# Fitting a nanobody to a clostridial cupin

A phenylalanine sits in a loop of our target, the Cupin 2 conserved barrel domain protein from Clostridium, offering an aromatic ring to a binder. The site also includes prolines, histidines, hydrophobic strand residues and several charges.

The target sequence, possibly one domain of the protein: MQLVRISDHQVYSDDRFVKKDMINEEKALMFMLNLKPGQEIPPHTHGERGLIIYVVSGSGTLSVSNKTEKIAVGDAIYCSGNELFSMKNTSEGNLSCFASLTK

The starting nanobody: QVQLVESGGGLVQAGGSLRLSCAASRSISKFVVMGWYRQAPGKQRELVADILIDGKANYADSVKGRFTIARDNAKNTAYLQMNSLKPEDTAVYYCNAEAIGSPESDLWGQGTQVTVSS

Co-folded model of the target and the binder:
């Protein structure tokens, strides 16, 4: 069993978004995506791995291919590895998301 | 393991130019951000420029108009063209990159020395 505490991984930088690794297993990568207001994760794909996102705190926007959704605390999103994923903190507060890439 | 390999540093006279390169040792990871930081003796490491995978670039105020960052996504390579160099640009320049689709996070190169003589 590997236990991580999400609150220990909500780390932010003025320079850009922070990807904070938590658990790295062959079948699953688990990490935090932490964004100050205005920061973004640019469009990209994940190959063979599906992406799971859960909003831990804050709000923003998330895009998968040509669809954009507002996201907030409690929202969960799945994105296949071939779909173009991006995210932006469009709010005035910090945004933290739990993320996993699975096979 | 993915490693970042820097090149292009050296000694140059004020007003001169240098072009730094940073390449990943493996091409299977795509970096969503690549960039350059610099650290002069006795100073904190500071962001010089970064560039997102979609080509959007950000520059420190001290280098705007003089430096240009670019990237070749097919090669996972970033380039920093440094023009109109000043003695104040003297520092060790470090490449930095972030990849979301793999376990690599916050990767740093070994650093390359840039020295600008007056």
């Amino acid at each position: 069993m590997q236990l991580v505490r999400i609150s220990d991984h909500q780390v932010y930088s003025d320079d850009r978004f922070v990807k904070k690794d938590m658990i790295n297993e062959e079948k699953a990568l688990m990490f935090m995506l932490n964004l100050k207001p205005g920061q973004e994760i640019p469009p990209h794909t994940h190959g063979e791995r599906g992406l799971i996102i859960y909003v831990v705190s804050g709000s923003g926007t998330l895009s998968v291919s040509n669809k954009t959704e507002k996201i907030a605390v409690g929202d969960a999103i799945y994105c296949s590895g071939n779909e173009l994923f991006s995210m932006k903190n469009t709010s005035e507060g910090n945004l933290s998301c739990f993320a996993s890439l699975t096979k | 393991q993915v490693q970042l390999v820097e090149s292009g540093g050296g000694l140059v006279q004020a007003g001169g130019s240098l072009r730094l390169s940073c390449a990943a040792s493996r091409s299977i990871s795509k970096f969503v951000v690549m960039g350059w930081y610099r650290q002069a003796p006795g100073k904190q490491r500071e962001l010089v420029a970064d560039i997102l995978i979609d080509g959007k670039a950000n520059y420190a105020d001290s280098v705007k108009g003089r430096f240009t960052i670019a990237r070749d996504n097919a090669k996972n390579t970033a380039y920093l063209q440094m023009n109109s160099l000043k003695p104040e640009d003297t520092a060790v320049y470090y490449c930095n990159a972030e990849a979301i689709g793999s376990p690599e996070s916050d990767l740093w190169g070994q650093g390359t020395q840039v020295t600008v003589s007056s």

All the structures and binding effects we discuss come from computation, not experiment. Numbering runs sequentially along each chain, without an antibody scheme.

At the start, the nanobody's CDR1 lies against target Phe17, CDR2 meets target Glu40, Pro42 and Pro43, and CDR3 reaches across target Lys19 toward Asn24. We compare each mutant with the parent, the best design so far. Mutations are always in the nanobody.

## 1. Positions 32 and 56

We begin with Val32 to Glu and Lys56 to Gly, which together are predicted to diminish binding greatly. In the parent, Val32 rests against target Phe17, Pro42 and His44, and Lys56 forms a salt bridge with target Glu40. The mutant cannot be placed reliably. Burying a charge or removing the bridge could each be responsible.

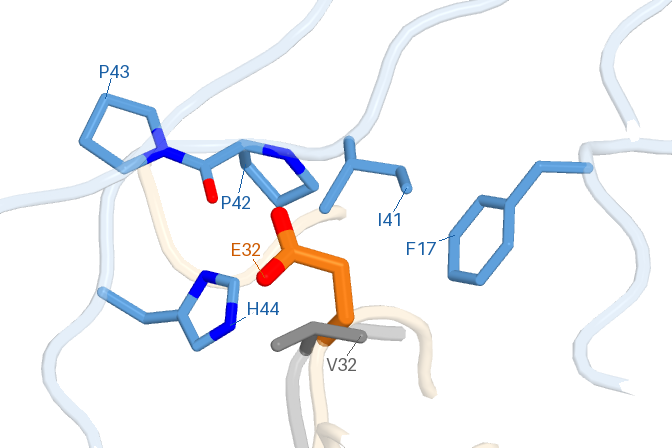
Val32 to Glu, laid onto the parent's pose near target Phe17, Pro42 and His44, with the old side chain gray, the new one orange and target residues blue. Dashes in these pictures mark polar contacts in a single prediction; the text follows the consensus of the predictions, so the two can differ.

## 2. Positions 32, 96 and 104

With Val32 to Leu, Asn96 to Ser and Glu104 to Arg, the ranking is essentially unchanged. Leucine keeps valine's three partners, suggesting room for another hydrophobic side chain. Position 96 loses its hydrogen bond to target Arg16, and position 104 its backbone bond to target Lys19, while neighbors gain backbone bonds to target Asp21 and Asn24. Gains and losses may cancel. The parent stays.

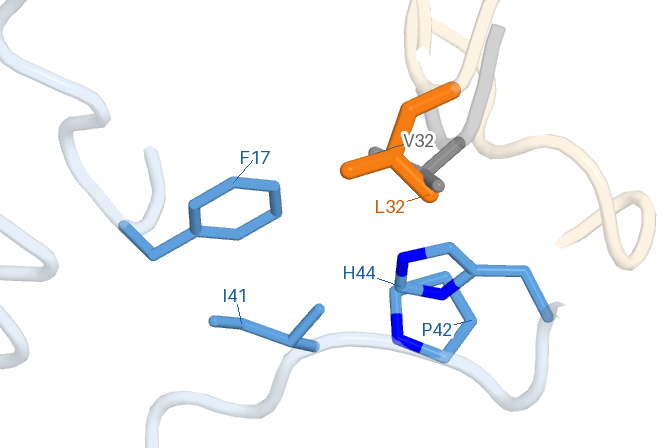
Val32 to Leu beside target Phe17, Pro42 and His44.

## 3. Positions 98 and 99

Glu98 to Leu with Ala99 to Ser ranks better. Position 98 gives up contact with target Lys19 but stays against Phe17, whose ring plausibly prefers leucine to a carboxylate. Ser99 keeps the backbone hydrogen bond to target Lys19. We cannot separate the two effects, and both mutations enter the new parent.

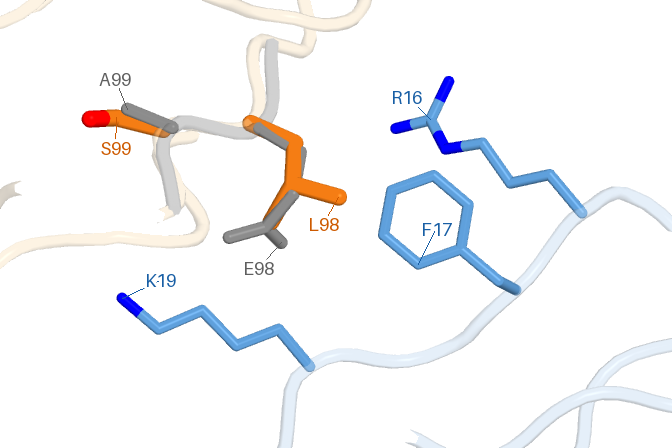
Glu98 to Leu and Ala99 to Ser near target Arg16, Phe17 and Lys19.

## 4. Positions 53, 100 and 105

Next come Ile53 to Asp, Ile100 to Leu and Ser105 to Tyr, and the mutant ranks far worse. In the parent, Ile53 touches target Pro42, Ile100 nestles among target Phe17, Phe31 and Ile41, and Ser105 hydrogen-bonds to target Asp21. No dependable pose emerges now. A charge against proline, a differently branched side chain or a crowding ring might each disturb the fit.

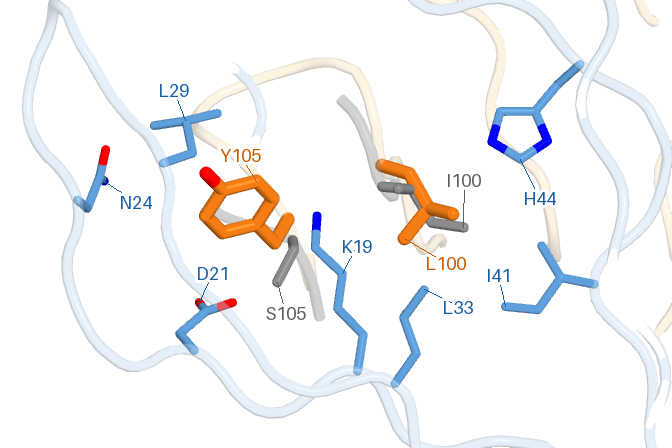
Ile100 to Leu and Ser105 to Tyr with target Lys19, Asp21, Leu33 and Ile41.

## 5. Positions 30, 100 and 103

Combining Lys30 to Glu, Ile100 to Phe and Pro103 to Arg is predicted to boost binding. Position 30, in CDR1, has no persistent contact either way. Phe100 keeps isoleucine's hydrophobic partners and adds packing against target Lys19, Leu33 and His44, apparently filling a pocket more completely.

Pro103 simply lay against target Asn24 and Leu29. Arg103 hydrogen-bonds to Asn24 through both backbone and side chain, and reaches target Glu25 and Glu26, where positive charge should be welcome. Gly101 also gains a backbone bond to target Arg49. No mutation earns the credit alone, and all three carry forward.

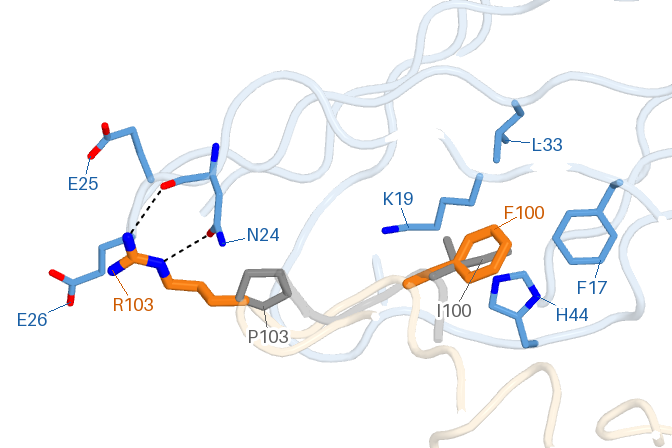
Ile100 to Phe and Pro103 to Arg among target Phe17, Asn24, Glu25, Glu26 and Leu33.

## 6. Positions 100 and 105

Phe100 to Tyr with Ser105 to Ile ranks much worse, and the binding pose becomes uncertain. Tyrosine's extra hydroxyl may not fit the largely hydrophobic pocket. Isoleucine, meanwhile, cannot reproduce serine's side-chain hydrogen bond to target Asp21.

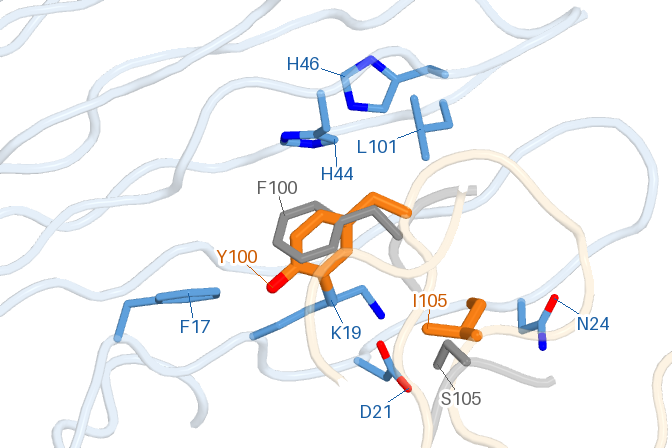
Phe100 to Tyr and Ser105 to Ile near target Phe17, Lys19, Asp21 and His44.

## 7. Positions 52, 58 and 101

The combination of Leu52 to Val, Asn58 to Arg and Gly101 to Ile ranks worse. Val52 still touches target Pro42, and Arg58 preserves a hydrogen bond to the backbone of target Asp15. Ile101 meets target His46 but loses the backbone bond to Arg49. The salt bridge from nanobody Asp50 to target Arg16 also disappears, and such losses seem to outweigh the new contacts.

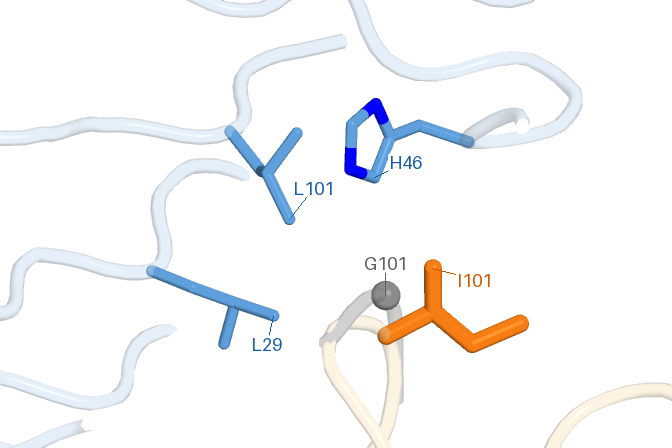
Gly101 to Ile beside target Leu29, His46 and Leu101.

## 8. Positions 50, 102 and 103

Asp50 to Glu, Ser102 to Gly and Arg103 to Asn are together predicted to diminish binding sharply. Glu50 retains the bridge to target Arg16, and position 102 only grazes target Leu29 either way. The visible loss is at 103: short, neutral asparagine keeps just the backbone bond to target Asn24, without reaching Glu25 or Glu26. Glycine may also loosen the loop.

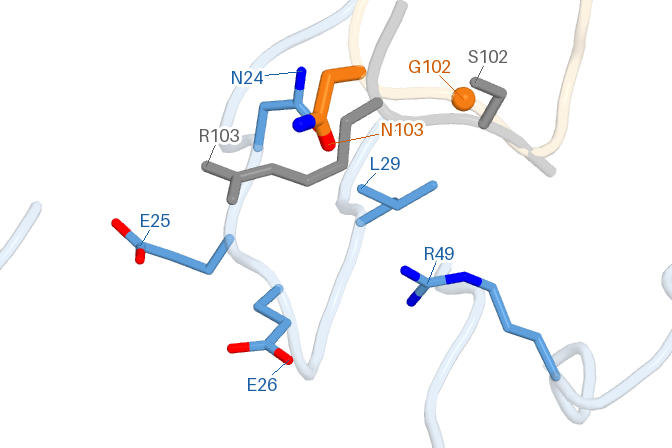
Arg103 to Asn and Ser102 to Gly near target Asn24, Glu25, Glu26 and Leu29.

## 9. Positions 52, 54 and 103

When we make Leu52 to Asn, Asp54 to Ile and Arg103 to Gln, the design ranks far worse. Glutamine, though longer than asparagine, likewise retains only the backbone bond to target Asn24. Asn52 puts a polar amide against target Pro42, position 54 shifts from that proline to Pro43, and nanobody Asp50 loses its salt bridge. The cost may be shared.

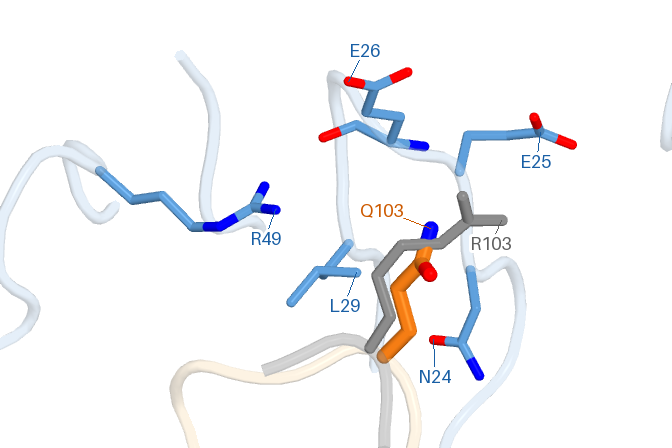
Arg103 to Gln facing target Asn24, Glu25 and Glu26.

## 10. Positions 102 and 103

Ser102 to Ala with Arg103 to Phe is predicted to diminish binding. Position 102 still just brushes target Leu29. Phe103 lies against target Asn24, Glu25 and Leu29 and keeps its backbone bond, but arginine's other hydrogen bonds vanish, as does the bond from Gly101 to target Arg49. Bulk alone seems an incomplete substitute for arginine.

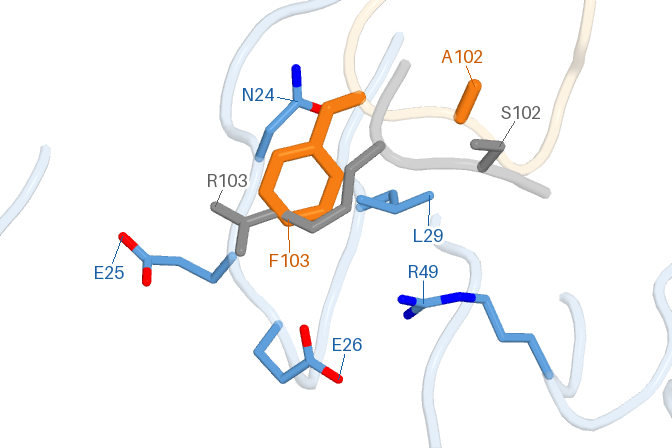
Arg103 to Phe and Ser102 to Ala with target Asn24, Glu25, Leu29 and Arg49.

## 11. Position 101

Gly101 to Ala, on its own, ranks worse. Like isoleucine earlier, alanine touches target His46 and forfeits the backbone bond to Arg49. Since one methyl group is enough, this position probably needs glycine's small size or backbone freedom.

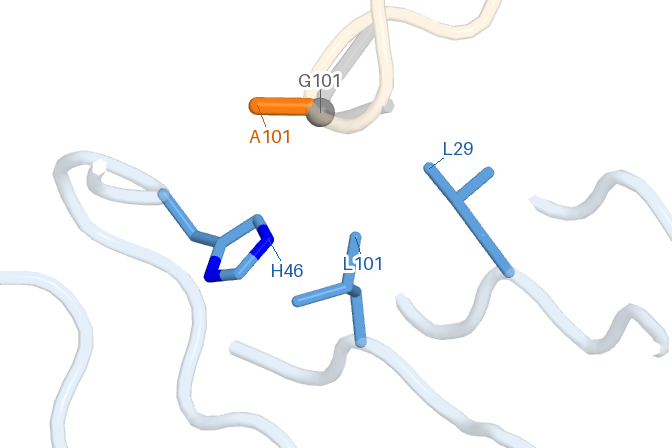
Gly101 to Ala near target Leu29, His46 and Leu101.

## 12. Positions 100 and 105

Pairing Phe100 to Tyr with Ser105 to Asp is predicted to diminish binding severely, and yields no trustworthy pose. Aspartate could repel target Asp21, serine's former partner. Tyrosine is again suspect in the pocket, but both mutants carrying it also replace Ser105, so we cannot isolate its effect.

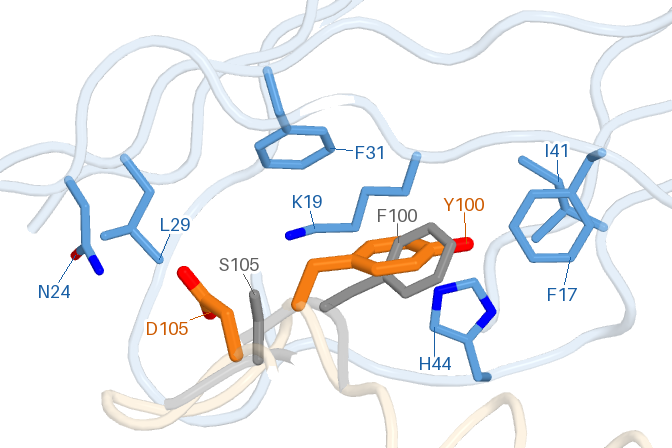
Phe100 to Tyr and Ser105 to Asp among target Phe17, Lys19, Phe31 and Ile41.

## 13. Positions 54, 58 and 99

A mutant carrying Asp54 to Asn, Asn58 to Ser and Ser99 to Gly ranks worse. Position 54 stays against target Pro42, and 99 remains at the fringe of target Lys19. Ser58 loses the hydrogen bond to the backbone of target Asp15, although nanobody Asn96 regains one to Arg16. The contacts do not clearly explain the decline.

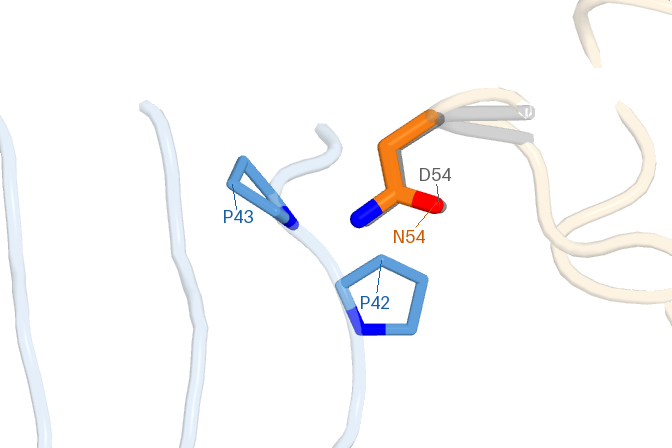
Asp54 to Asn beside target Pro42 and Pro43.

## 14. Position 52

The single mutation Leu52 to Phe is predicted to boost binding. In the parent, leucine touches only target Pro42, whereas phenylalanine spans Pro42 and Phe17. A broad aromatic face suits both rings, which likely explains the gain. Nanobody Asn96 also recovers its bond to target Arg16. This mutant becomes the parent.

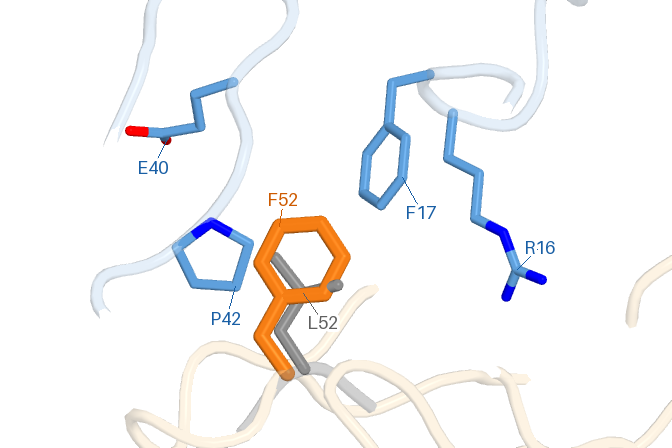
Leu52 to Phe with target Phe17, Glu40 and Pro42.

## 15. Positions 52 and 53

Phe52 to Met plus Ile53 to Ala ranks much worse. Methionine still reaches target Phe17 and Pro42, though without a rigid, flat face. Alanine scarcely reaches Pro42, where isoleucine sat firmly. Thinner packing around this proline is a plausible cause.

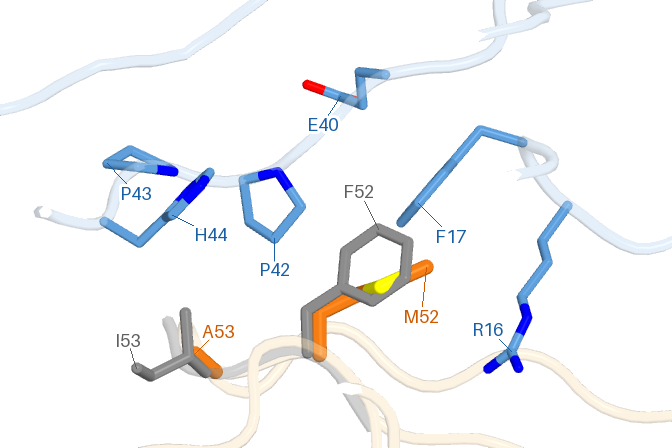
Phe52 to Met and Ile53 to Ala around target Phe17 and Pro42.

## 16. Positions 54 and 100

Asp54 to Gly and Phe100 to Thr together rank worse. Gly54 lets go of target Pro43. Thr100 hydrogen-bonds to target His44 and His46 but abandons Phe17, Phe31, Leu33 and Ile41, while nanobody Gly101 and Arg103 each lose a hydrogen bond. The new polar contacts apparently cannot repay these losses.

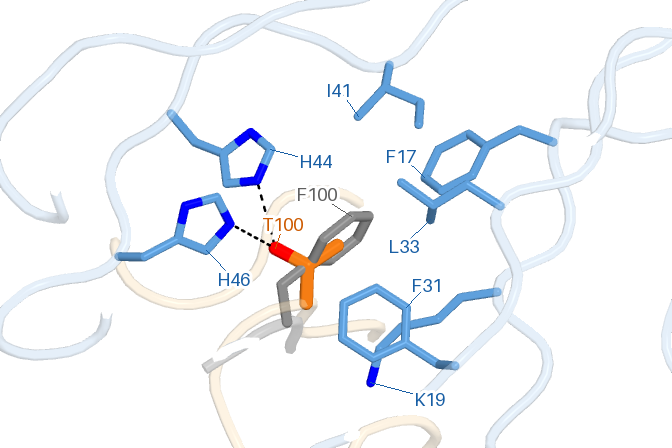
Phe100 to Thr among target Phe17, Phe31, Leu33, Ile41, His44 and His46.

## 17. Position 32

Val32 to Ser alone is predicted to diminish binding greatly. Valine sits snugly against target Pro42 and His44, which serine hardly reaches. Nearby, nanobody Phe52 loses target Phe17 and Ile53 loses Pro42. Alongside the leucine and glutamate mutants, this suggests that hydrophobic bulk at 32 supports the surrounding packing.

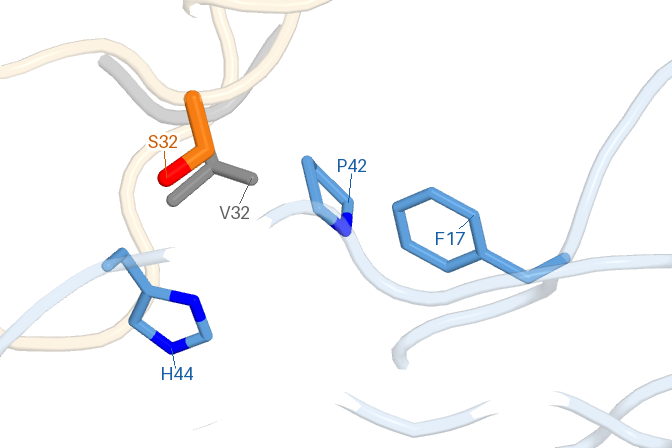
Val32 to Ser near target Phe17, Pro42 and His44.

## What this target wants

The best design is mutant 14, which ranks far better than the start and has a confidently predicted interface. It carries Lys30 to Glu, Leu52 to Phe, Glu98 to Leu, Ala99 to Ser, Ile100 to Phe and Pro103 to Arg.

Its sequence: QVQLVESGGGLVQAGGSLRLSCAASRSISEFVVMGWYRQAPGKQRELVADIFIDGKANYADSVKGRFTIARDNAKNTAYLQMNSLKPEDTAVYYCNALSFGSRESDLWGQGTQVTVSS

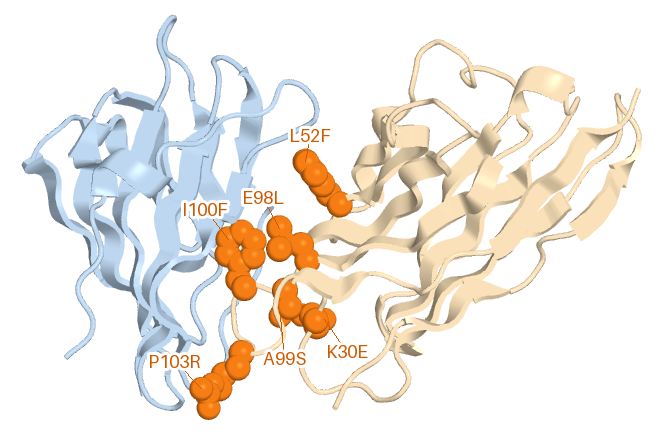
The final complex, with the target pale blue, the nanobody pale orange and side chains that differ from the start as orange spheres.

The predictions favor hydrophobic cover over target Phe17 and Pro42, supplied by nanobody Val32, Phe52, Ile53 and Leu98, with Phe100 filling the pocket lined by target Phe31, Leu33 and Ile41. Around that core they favor glycine at 101 for its backbone bond to target Arg49, long, positive arginine at 103 beside target Asn24 and the glutamates, and small, polar serine at 105 near target Asp21. Nanobody Asp50 and Lys56 pair with target Arg16 and Glu40.

The clearest things to avoid, according to single mutations, are a small polar residue at 32 and even a methyl side chain at 101. Combined mutations argue more tentatively against shrinking 52 or 53 or making them polar, putting a hydroxyl at 100, and replacing Arg103 or Ser105.